Designing a nanobody against a DUF3263 domain-containing protein from Gordonia

Target, DUF3263 domain-containing protein (Gordonia): MNDATELVAYAESWYRYGGGDPDDILVRFGLTEVAYFTRLREALSTDTTLDPAVRDAIDEVASRRIDAGPGHAMPA
Starting nanobody, numbered straight along the chain: QVQLVESGGGLVQAGGSLRLSCAASGSIFGILGMGWYRQAPGKQRELVAAIMSDGDTPYADSVKGRFTISRDNAKNTVYLQMNSLKPGDTAVYYCNLFQEVRGRFYSYWGQGTQVTVSS

In silico complex, binder last:
């Protein structure tokens, strides 16, 4: 369903902007925020096409999104 | 808190134009991106256009060349100029703002504005 290449391509577009809006991620991939970034980190671990600095930046953003906790709820 | 107020929707004939506006107010700190999504009946919400913190402007392939997003920094307002409208552009258009505050990520949505393109 979700090709690892597609997860990485999306991250290349959005990592400079916090990694992507969680609603956009849900629509595009059918994945929750945490699920997307978890699978992204898995895809990065085997990726050989990215500049290492970019791969590290993407991984750092993914780690931050995972660590921020389940469900980045919209502020009341 | 952040509030987004959309305006400019309505009924227009195919080939016509509309300009949507979205004014942001409230606790705005580190905007990562601001723009427009749309949702037609029975379809998933999709990104239409956004303007990012570095000025980059991604567009959906289906609207490239017809829609233009712009920002008025003095008013915290983004605009979507929609030209050469087609019946397939009929949808509710939602303004979106994505920001980071102290390591947390927040997504805000407007109430939506209806755009109807008649053939």
């Amino acid at each position: 369903m979700n090709d690892a290449t597609e997860l990485v391509a999306y991250a290349e577009s959005w990592y400079r902007y916090g990694g992507g809006d969680p609603d956009d991620i849900l629509v595009r991939f059918g994945l929750t925020e945490v699920a997307y970034f978890t699978r992204l980190r898995e895809a990065l671990s085997t990726d050989t096409t990215l500049d290492p600095a970019v791969r590290d930046a993407i991984d750092e953003v993914a780690s931050r999104r995972i660590d921020a906790g389940p469900g980045h709820a919209m502020p009341a | 808190q952040v509030q987004l107020v959309e305006s400019g929707g309505g009924l227009v004939q195919a080939g016509g134009s509309l300009r949507l506006s979205c004014a942001a107010s409230g606790s705005i700190f580190g905007i990562l991106g601001m723009g427009w999504y749309r949702q037609a009946p029975g379809k998933q919400r999709e990104l239409v256009a956004a303007i990012m913190s570095d000025g980059d402007t991604p567009y959906a392939d289906s609207v490239k060349g017809r829609f233009t997003i712009s920002r008025d920094n003095a008013k915290n307002t983004v605009y979507l100029q929609m030209n050469s409208l087609k019946p397939g552009d009929t949808a509710v258009y939602y303004c979106n703002l994505f920001q980071e505050v102290r390591g947390r990520f927040y997504s805000y949505w407007g109430q939506g504005t209806q755009v109807t393109v008649s053939s």
The structures and the binding outcomes described here were all produced by a structure prediction model; none was measured.

The first step makes two replacements in the CDR3 loop: glycine 103 to phenylalanine and phenylalanine 105 to tyrosine. Predicted affinity is about the same, so the working design stays as it was. Gly103 has no steady contact with the target, and Phe103 only grazes the target's Ala68. Tyr105 keeps the contacts of Phe105, lying against target Gly18 and Arg65. Nearby, binder Arg104 gains a hydrogen bond to the backbone of Ala68, while binder Glu100 loses its salt bridge with target Arg64. These changes may roughly cancel.

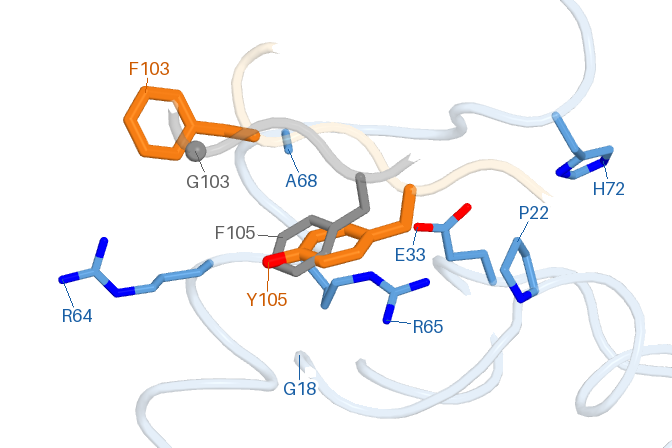
Glycine 103 to phenylalanine and phenylalanine 105 to tyrosine, with the old side chains in gray, the new ones in orange and target residues including Gly18, Arg65 and Ala68 in blue. Only one of the repeated predictions is pictured each time, with dashes for its possible hydrogen bonds; the text goes by what most predictions agree on, which may be fewer bonds.

The next step pairs glycine 33 to tyrosine, in CDR1, with arginine 104 to lysine, in CDR3. Computed binding goes up, and both replacements enter the working design. Gly33 has no side chain to offer and no steady target contact. Tyr33 lies against target Trp14 and Tyr17 and hydrogen-bonds to the backbone of Asp21. Lys104 keeps the positive charge and gains a hydrogen bond to the backbone of Ala68. The new aromatic surface probably helps, though the two changes are not separated.

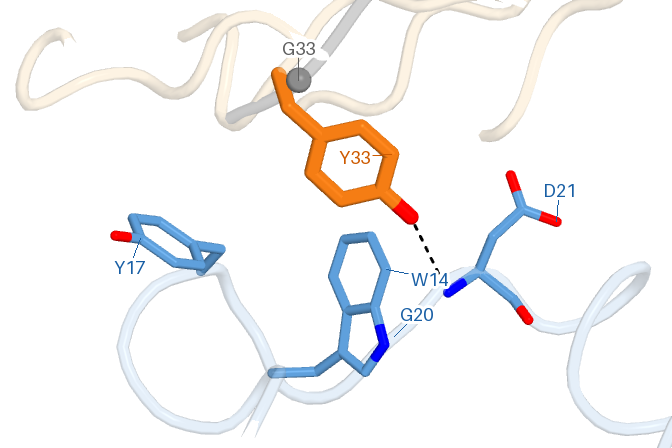
Glycine 33 to tyrosine, shown with target residues Trp14, Tyr17 and Asp21.

Two CDR2 replacements follow: alanine 50 to leucine and proline 58 to lysine. The predicted effect is positive, and both are kept in the working design. Neither original residue has a steady target contact. Leu50 now covers part of target Trp14, a greasy partner for a greasy side chain. Lys58 hydrogen-bonds to the backbone of target Ser13 and rests along Trp14 and Tyr17. The gain belongs to the pair, since neither is tried alone.

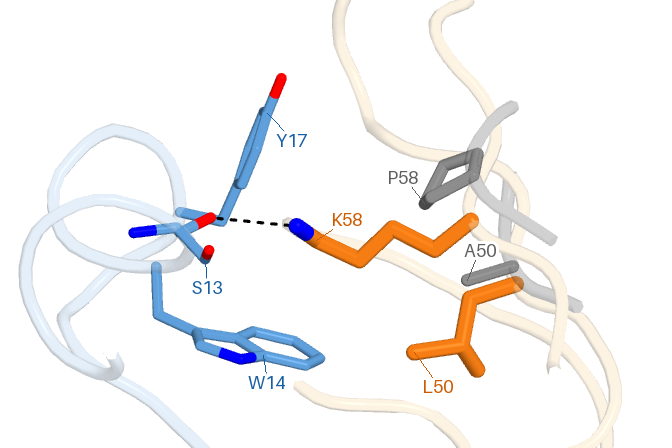
Proline 58 to lysine and alanine 50 to leucine, shown with target residues Ser13, Trp14 and Tyr17.

In CDR3, phenylalanine 98 to asparagine is combined with phenylalanine 105 to glutamate. Predicted affinity is much lower, and the working design is unchanged. There, Phe98 sits over target Gly20, Asp21 and Pro22, and Phe105 touches Gly18, Arg65 and Ala68. The model finds no reliable placement for the variant, so its new contacts cannot be read. Swapping two large aromatic side chains for polar ones probably removes too much hydrophobic contact.

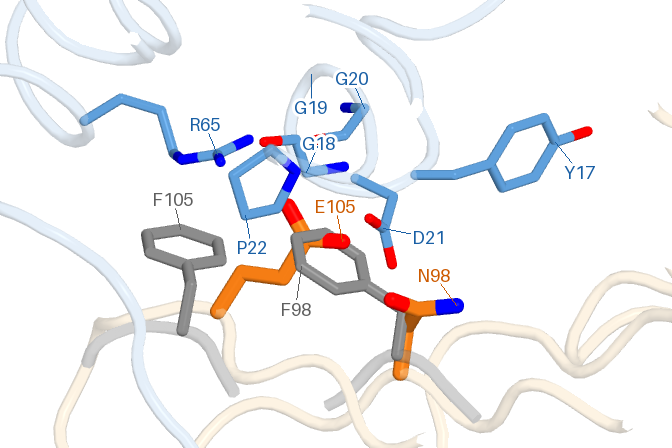
Phenylalanine 105 to glutamate and phenylalanine 98 to asparagine, laid onto the earlier design's pose, with target residues including Asp21, Pro22 and Arg65.

This step joins aspartate 56 to tryptophan, in CDR2, with serine 107 to tyrosine, in CDR3. Computed binding goes down sharply, and neither replacement is kept. Asp56 only just reaches target Tyr17, whereas Ser107 hydrogen-bonds to target Asp21. The variant has no dependable predicted pose. Both new side chains are far bulkier than the old ones, so crowding is a possible cause, but the model does not show which one matters.

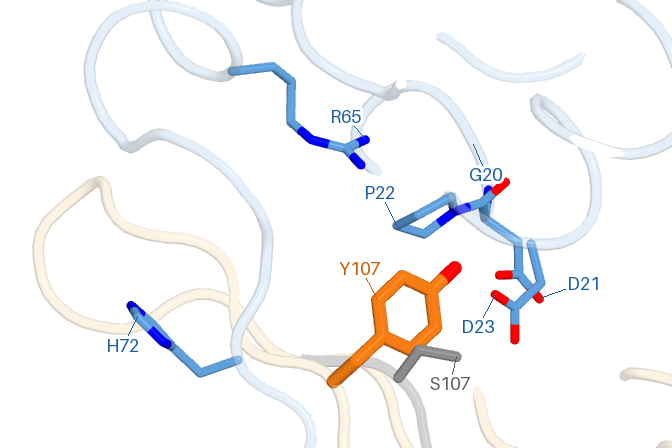
Serine 107 to tyrosine, shown with target residues including Asp21, Pro22 and Asp23.

Two arginines come next: lysine 58 to arginine in CDR2 and phenylalanine 98 to arginine in CDR3. The predicted effect is strongly negative, and the working design stands. Arg58 keeps the hydrogen bond to the backbone of target Ser13 and adds one to its side chain, but it loses Trp14 and comes close to target Arg16. Arg98 gives up the contacts with Gly20, Asp21 and Pro22 and lies near target Arg65. Binder Asn96 also loses its hydrogen bond to Asp21. Repulsion between like charges is a likely contributor at both positions.

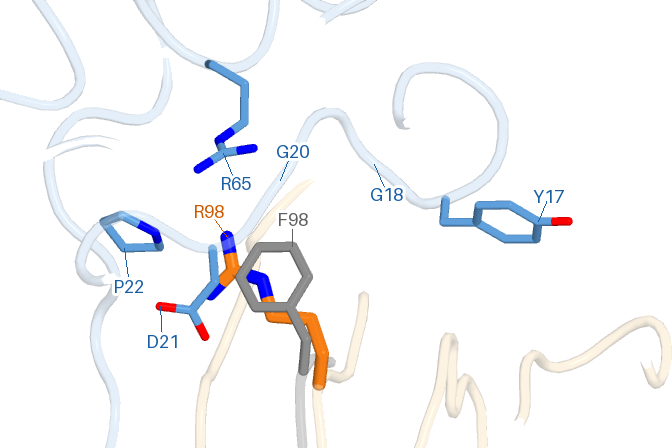
Phenylalanine 98 to arginine, shown with target residues including Asp21, Pro22 and Arg65.

Three replacements are made together here: leucine 32 to phenylalanine in CDR1, and phenylalanine 98 to proline and tyrosine 108 to aspartate in CDR3. Predicted affinity falls a long way, and none of them is adopted. In the working design Leu32 touches target Tyr17, Phe98 covers Gly20, Asp21 and Pro22, and Tyr108 rests on Ala73. No clear pose emerges for the variant. The loss of two aromatic contacts in CDR3 may be the reason, although the three changes cannot be told apart.

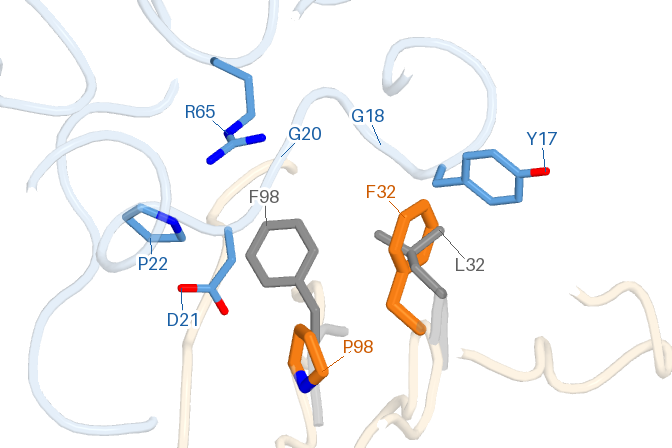
Phenylalanine 98 to proline and leucine 32 to phenylalanine, shown with target residues including Tyr17, Asp21 and Pro22.

Lysine 58 to histidine, in CDR2, is tried with lysine 104 to aspartate, in CDR3. Computed binding is far lower, so the working design keeps both lysines. His58 still touches target Trp14 but loses Tyr17 and the hydrogen bond to the backbone of Ser13. Residue 104 grazes target Ala68 before and after, though its charge is reversed. Framework residue Gln44 also drops its contact with target Val27. The shorter reach of histidine plausibly explains part of the loss.

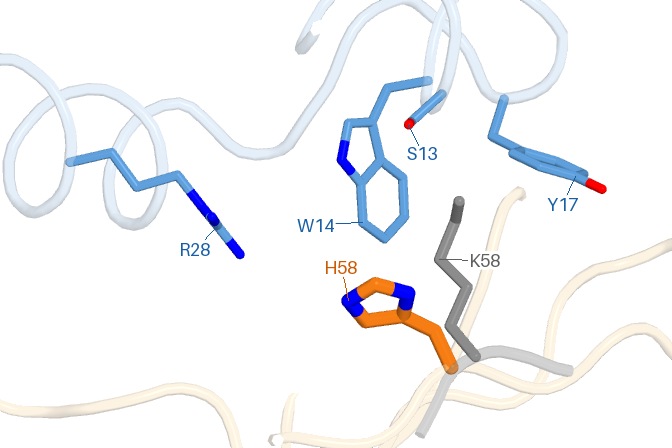
Lysine 58 to histidine, shown with target residues Ser13, Trp14, Tyr17 and Arg28.

Leucine 50 to valine, in CDR2, goes together with tyrosine 108 to leucine, in CDR3. The predicted effect is negative, plainly but not drastically, and the working design does not change. Val50 still lies on target Trp14, while Leu108 moves from Ala73 to Met74. Binder Lys58 loses its contact with Tyr17. Valine is smaller than leucine and probably fills the space beside Trp14 less well.

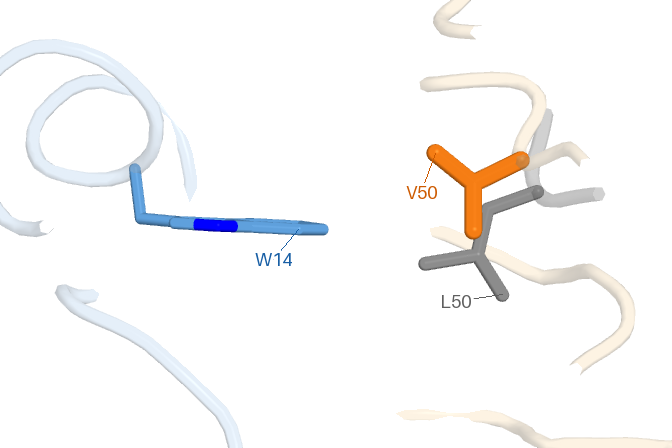
Leucine 50 to valine, shown with target residue Trp14.

Next come tyrosine 33 to leucine in CDR1 and lysine 58 to proline in CDR2. Predicted affinity is much lower, and the working design remains in place. Leu33 keeps Trp14 but loses Tyr17 and the hydrogen bond to the backbone of Asp21. Pro58 hardly meets Trp14 and makes none of lysine's other contacts. Binder Gln44, Leu47 and Phe105 each lose a contact as well. The missing polar groups on both new side chains fit this result.

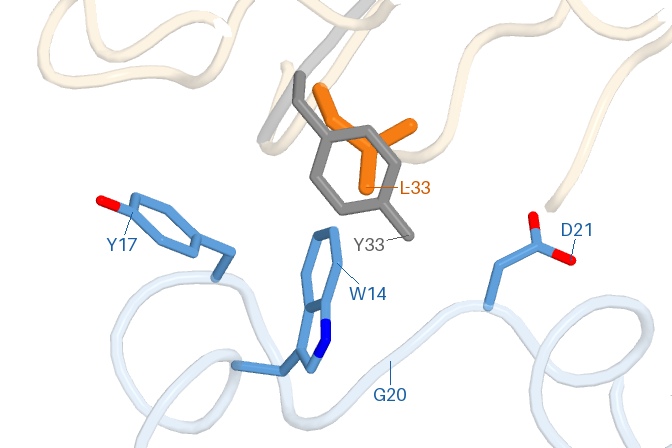
Tyrosine 33 to leucine, shown with target residues Trp14, Tyr17, Gly20 and Asp21.

Another triple change follows: leucine 32 to tyrosine and tyrosine 33 to aspartate in CDR1, with tyrosine 106 to phenylalanine in CDR3. Computed binding drops heavily, and all three are set aside. Before the change, Leu32 touches target Tyr17, Tyr33 meets Trp14 and Tyr17 and hydrogen-bonds to the backbone of Asp21, and Tyr106 lies on His72. The variant's pose is too uncertain to read. A negative charge at position 33, close to target Asp21, is the most suspect feature, but that is only an inference.

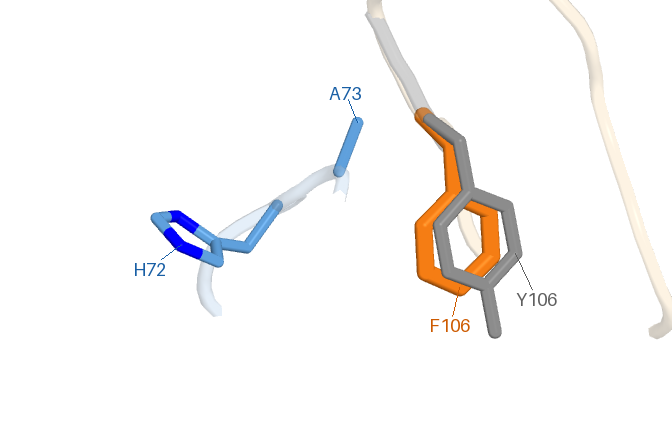
Tyrosine 106 to phenylalanine, laid onto the earlier design's pose, with target residues His72 and Ala73.

This step combines tyrosine 33 to lysine in CDR1, aspartate 56 to valine in CDR2 and phenylalanine 98 to glutamate in CDR3. The predicted effect is strongly negative, and the working design is kept. Tyr33 and Phe98 supply aromatic contacts there, to Trp14 and Tyr17 and to Gly20, Asp21 and Pro22 respectively, while Asp56 has only a slight touch on Tyr17. The model settles on no convincing pose. Placing a glutamate beside Asp21 is likely to be unfavorable.

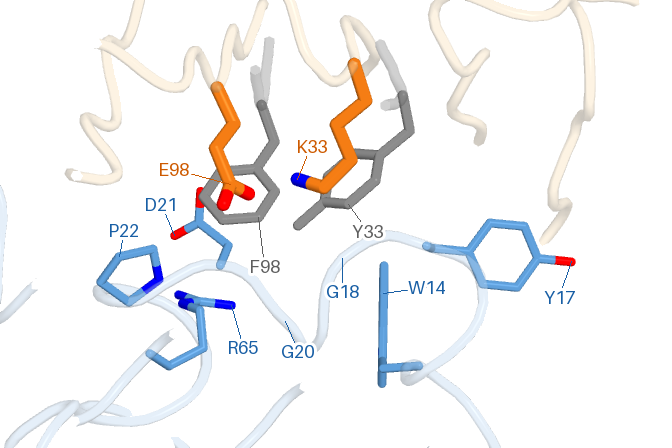
Phenylalanine 98 to glutamate and tyrosine 33 to lysine, shown with target residues including Trp14, Tyr17 and Asp21.

Leucine 50 to threonine, in CDR2, is paired with tyrosine 106 to isoleucine, in CDR3. Predicted affinity is lower, and the working design is retained. Thr50 stays against target Trp14, but Ile106 has only faint contact with His72 and Met74 where Tyr106 lay firmly on His72. Binder Leu47 loses Trp14, and Lys58 loses Tyr17. Threonine is smaller and more polar than leucine, which probably suits Trp14 less.

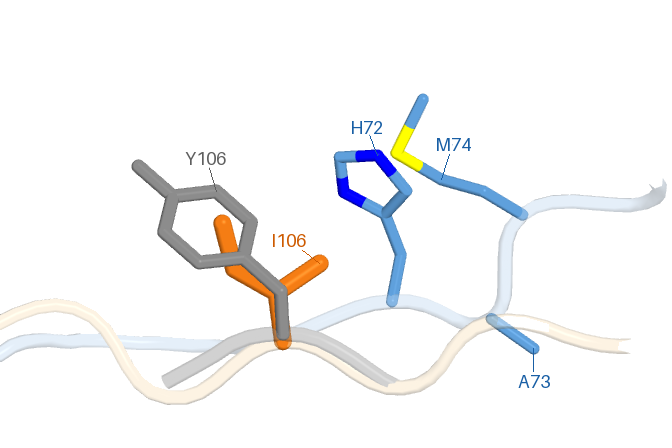
Tyrosine 106 to isoleucine, shown with target residues His72, Ala73 and Met74.

Leucine 50 to arginine, in CDR2, is tested with phenylalanine 105 to leucine, in CDR3. Computed binding goes down by a large margin, leaving the working design as it was. Leu50 covers target Trp14 in that design, and Phe105 touches Gly18, Arg65 and Ala68. The variant yields no pose worth interpreting. A charged side chain in a greasy spot is a reasonable suspect, though the loss of the ring at 105 could also count.

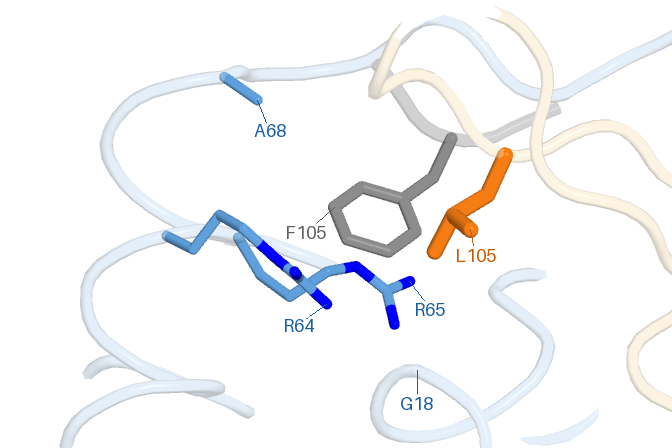
Phenylalanine 105 to leucine, shown with target residues Gly18, Arg64, Arg65 and Ala68.

Three CDR3 replacements are made at once: phenylalanine 98 to leucine, tyrosine 106 to phenylalanine and tyrosine 108 to phenylalanine. Predicted affinity is higher, and all three join the working design. Leu98 keeps contact with target Asp21 but gives up Gly20 and Pro22. Phe106 covers Gly71 as well as His72, and Phe108 moves from Ala73 to Met74. Binder Thr57 gains a hydrogen bond from its own backbone to Tyr17, while the salt bridge from Glu100 to Arg64 disappears. Greasier side chains near Met74 may help, but the gain cannot be divided among the three.

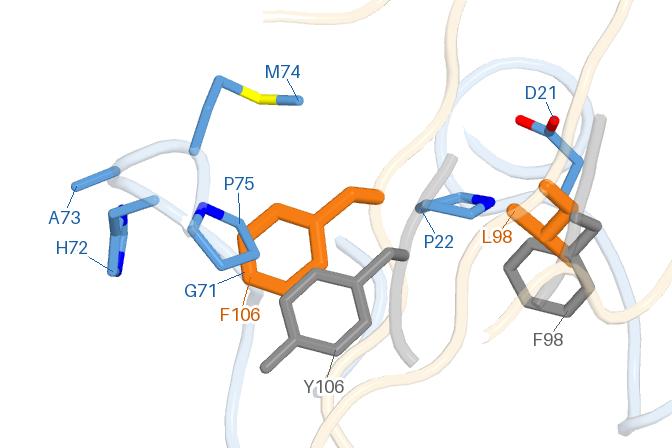
Phenylalanine 98 to leucine and tyrosine 106 to phenylalanine, shown with target residues including Asp21, Gly71 and His72.

Lysine 58 to aspartate, in CDR2, now accompanies phenylalanine 105 to tyrosine, in CDR3. The predicted effect is negative, and the working design holds. Lys58 there hydrogen-bonds to both the backbone and side chain of target Ser13 and lies along Trp14 and Tyr17. Asp58 keeps only Tyr17, now with a hydrogen bond. Tyr105 touches Gly18 and Pro22 as well as Arg65, and binder Arg45 gains a salt bridge with Asp24. Losing the lysine's contacts apparently outweighs these gains.

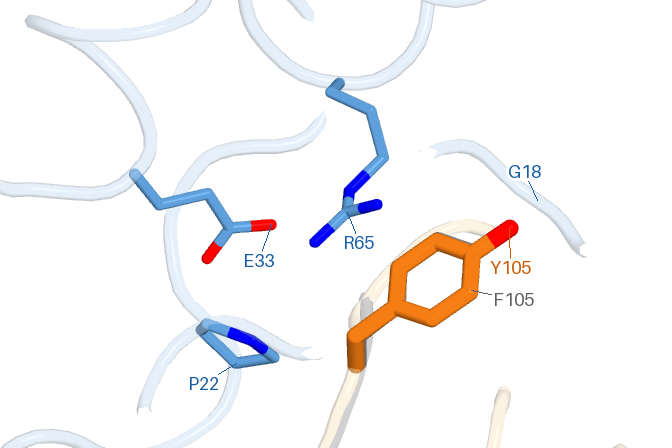
Phenylalanine 105 to tyrosine, shown with target residues Gly18, Pro22, Glu33 and Arg65.

In CDR1, serine 27 to aspartate is joined by tyrosine 33 to serine. Computed binding is essentially level, so the working design is not replaced. Residue 27 has no steady target contact in either form. Tyr33 now lies only on target Trp14, and Ser33 loses even that. The contacts alone do not explain why so little changes.

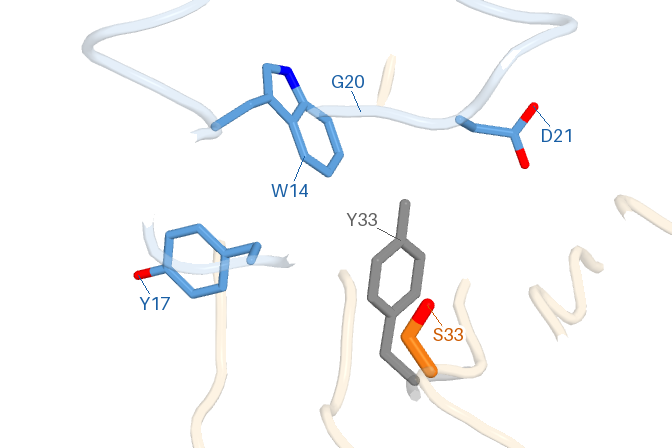
Tyrosine 33 to serine, shown with target residues Trp14, Tyr17, Gly20 and Asp21.

Lysine 58 to glutamate, in CDR2, is combined with arginine 102 to isoleucine and phenylalanine 108 to tyrosine, both in CDR3. Predicted affinity is far lower, and the working design is untouched. Glu58 has only a weak contact with target Tyr17 and loses Ser13 and Trp14. Residue 102 has no steady contact either way, and Tyr108 shifts from Met74 to His72. Thr57 also loses its backbone hydrogen bond to Tyr17. The swap of lysine for an acid is the likeliest cause, though not an isolated one.

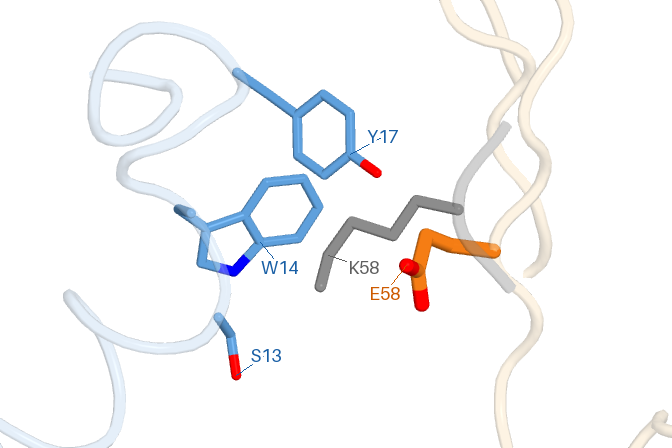
Lysine 58 to glutamate, shown with target residues Ser13, Trp14 and Tyr17.

Leucine 50 to tyrosine, in CDR2, is made with phenylalanine 108 to leucine, in CDR3. Computed binding falls steeply, and the working design is again kept. Tyr50 holds target Trp14 but loses Tyr17, and Leu108 has much less contact with Met74 than Phe108. The hydrogen bonds from Thr57 to Tyr17 and from Lys58 to the side chain of Ser13 are lost, although Tyr33 regains one to the backbone of Asp21. The bulkier ring at 50 may disturb its neighbors.

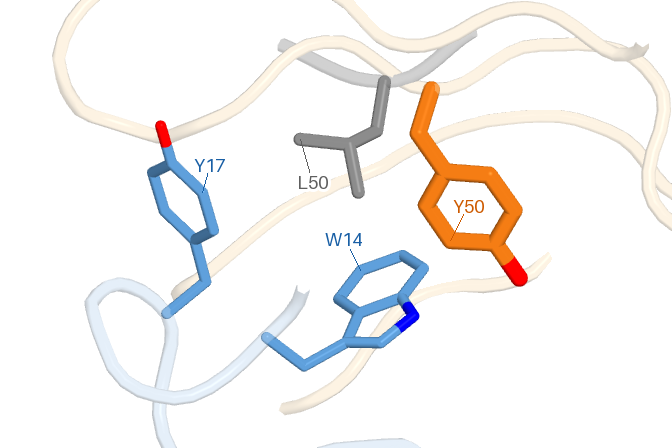
Leucine 50 to tyrosine, shown with target residues Trp14 and Tyr17.

The best design overall is the one reached with Leu98, Phe106 and Phe108, which also carries Tyr33, Leu50, Lys58 and Lys104. Its predicted affinity is far higher than that of the starting nanobody.
Final design: QVQLVESGGGLVQAGGSLRLSCAASGSIFGILYMGWYRQAPGKQRELVALIMSDGDTKYADSVKGRFTISRDNAKNTVYLQMNSLKPGDTAVYYCNLLQEVRGKFFSFWGQGTQVTVSS

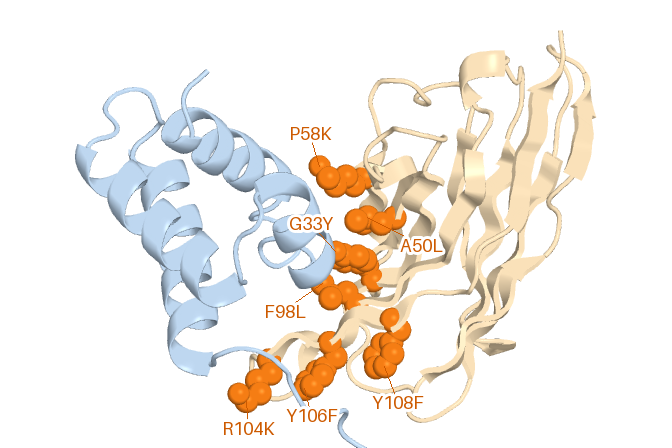
The whole final complex, with the target in pale blue, the binder in pale orange and the side chains that differ from the start as orange spheres.

The predictions favor a binder that covers target Trp14 and Tyr17 with CDR2 and reaches Asp21 and the Gly71 to Met74 stretch with CDR3. Position 50 wants a medium-sized greasy side chain: leucine does best, while valine, threonine, arginine and tyrosine all appear in weaker variants. Position 58 wants lysine, which combines a hydrogen bond to Ser13 with contact along both aromatic residues. Arginine, histidine, proline, aspartate and glutamate all accompany losses there, so a positive charge alone is not enough.

In CDR3, position 98 accepts phenylalanine or leucine, while asparagine, arginine, proline and glutamate all come with large predicted losses. Position 105 favors an aromatic ring: tyrosine is roughly neutral in one pairing, whereas glutamate and leucine appear only in much weaker variants. Phenylalanine suits 106 and 108 in the best design, but its benefit is known only for the trio that includes Leu98. Ser107 is best left small, on the evidence of one paired change. Tyrosine at 33 arrives with a gain, yet serine later does about as well alongside a second change, so its value is less certain. Acidic side chains are best avoided at 58, 98 and 105, where they accompany a loss every time. Because most replacements were tested in groups, these are preferences to test one at a time, not settled rules.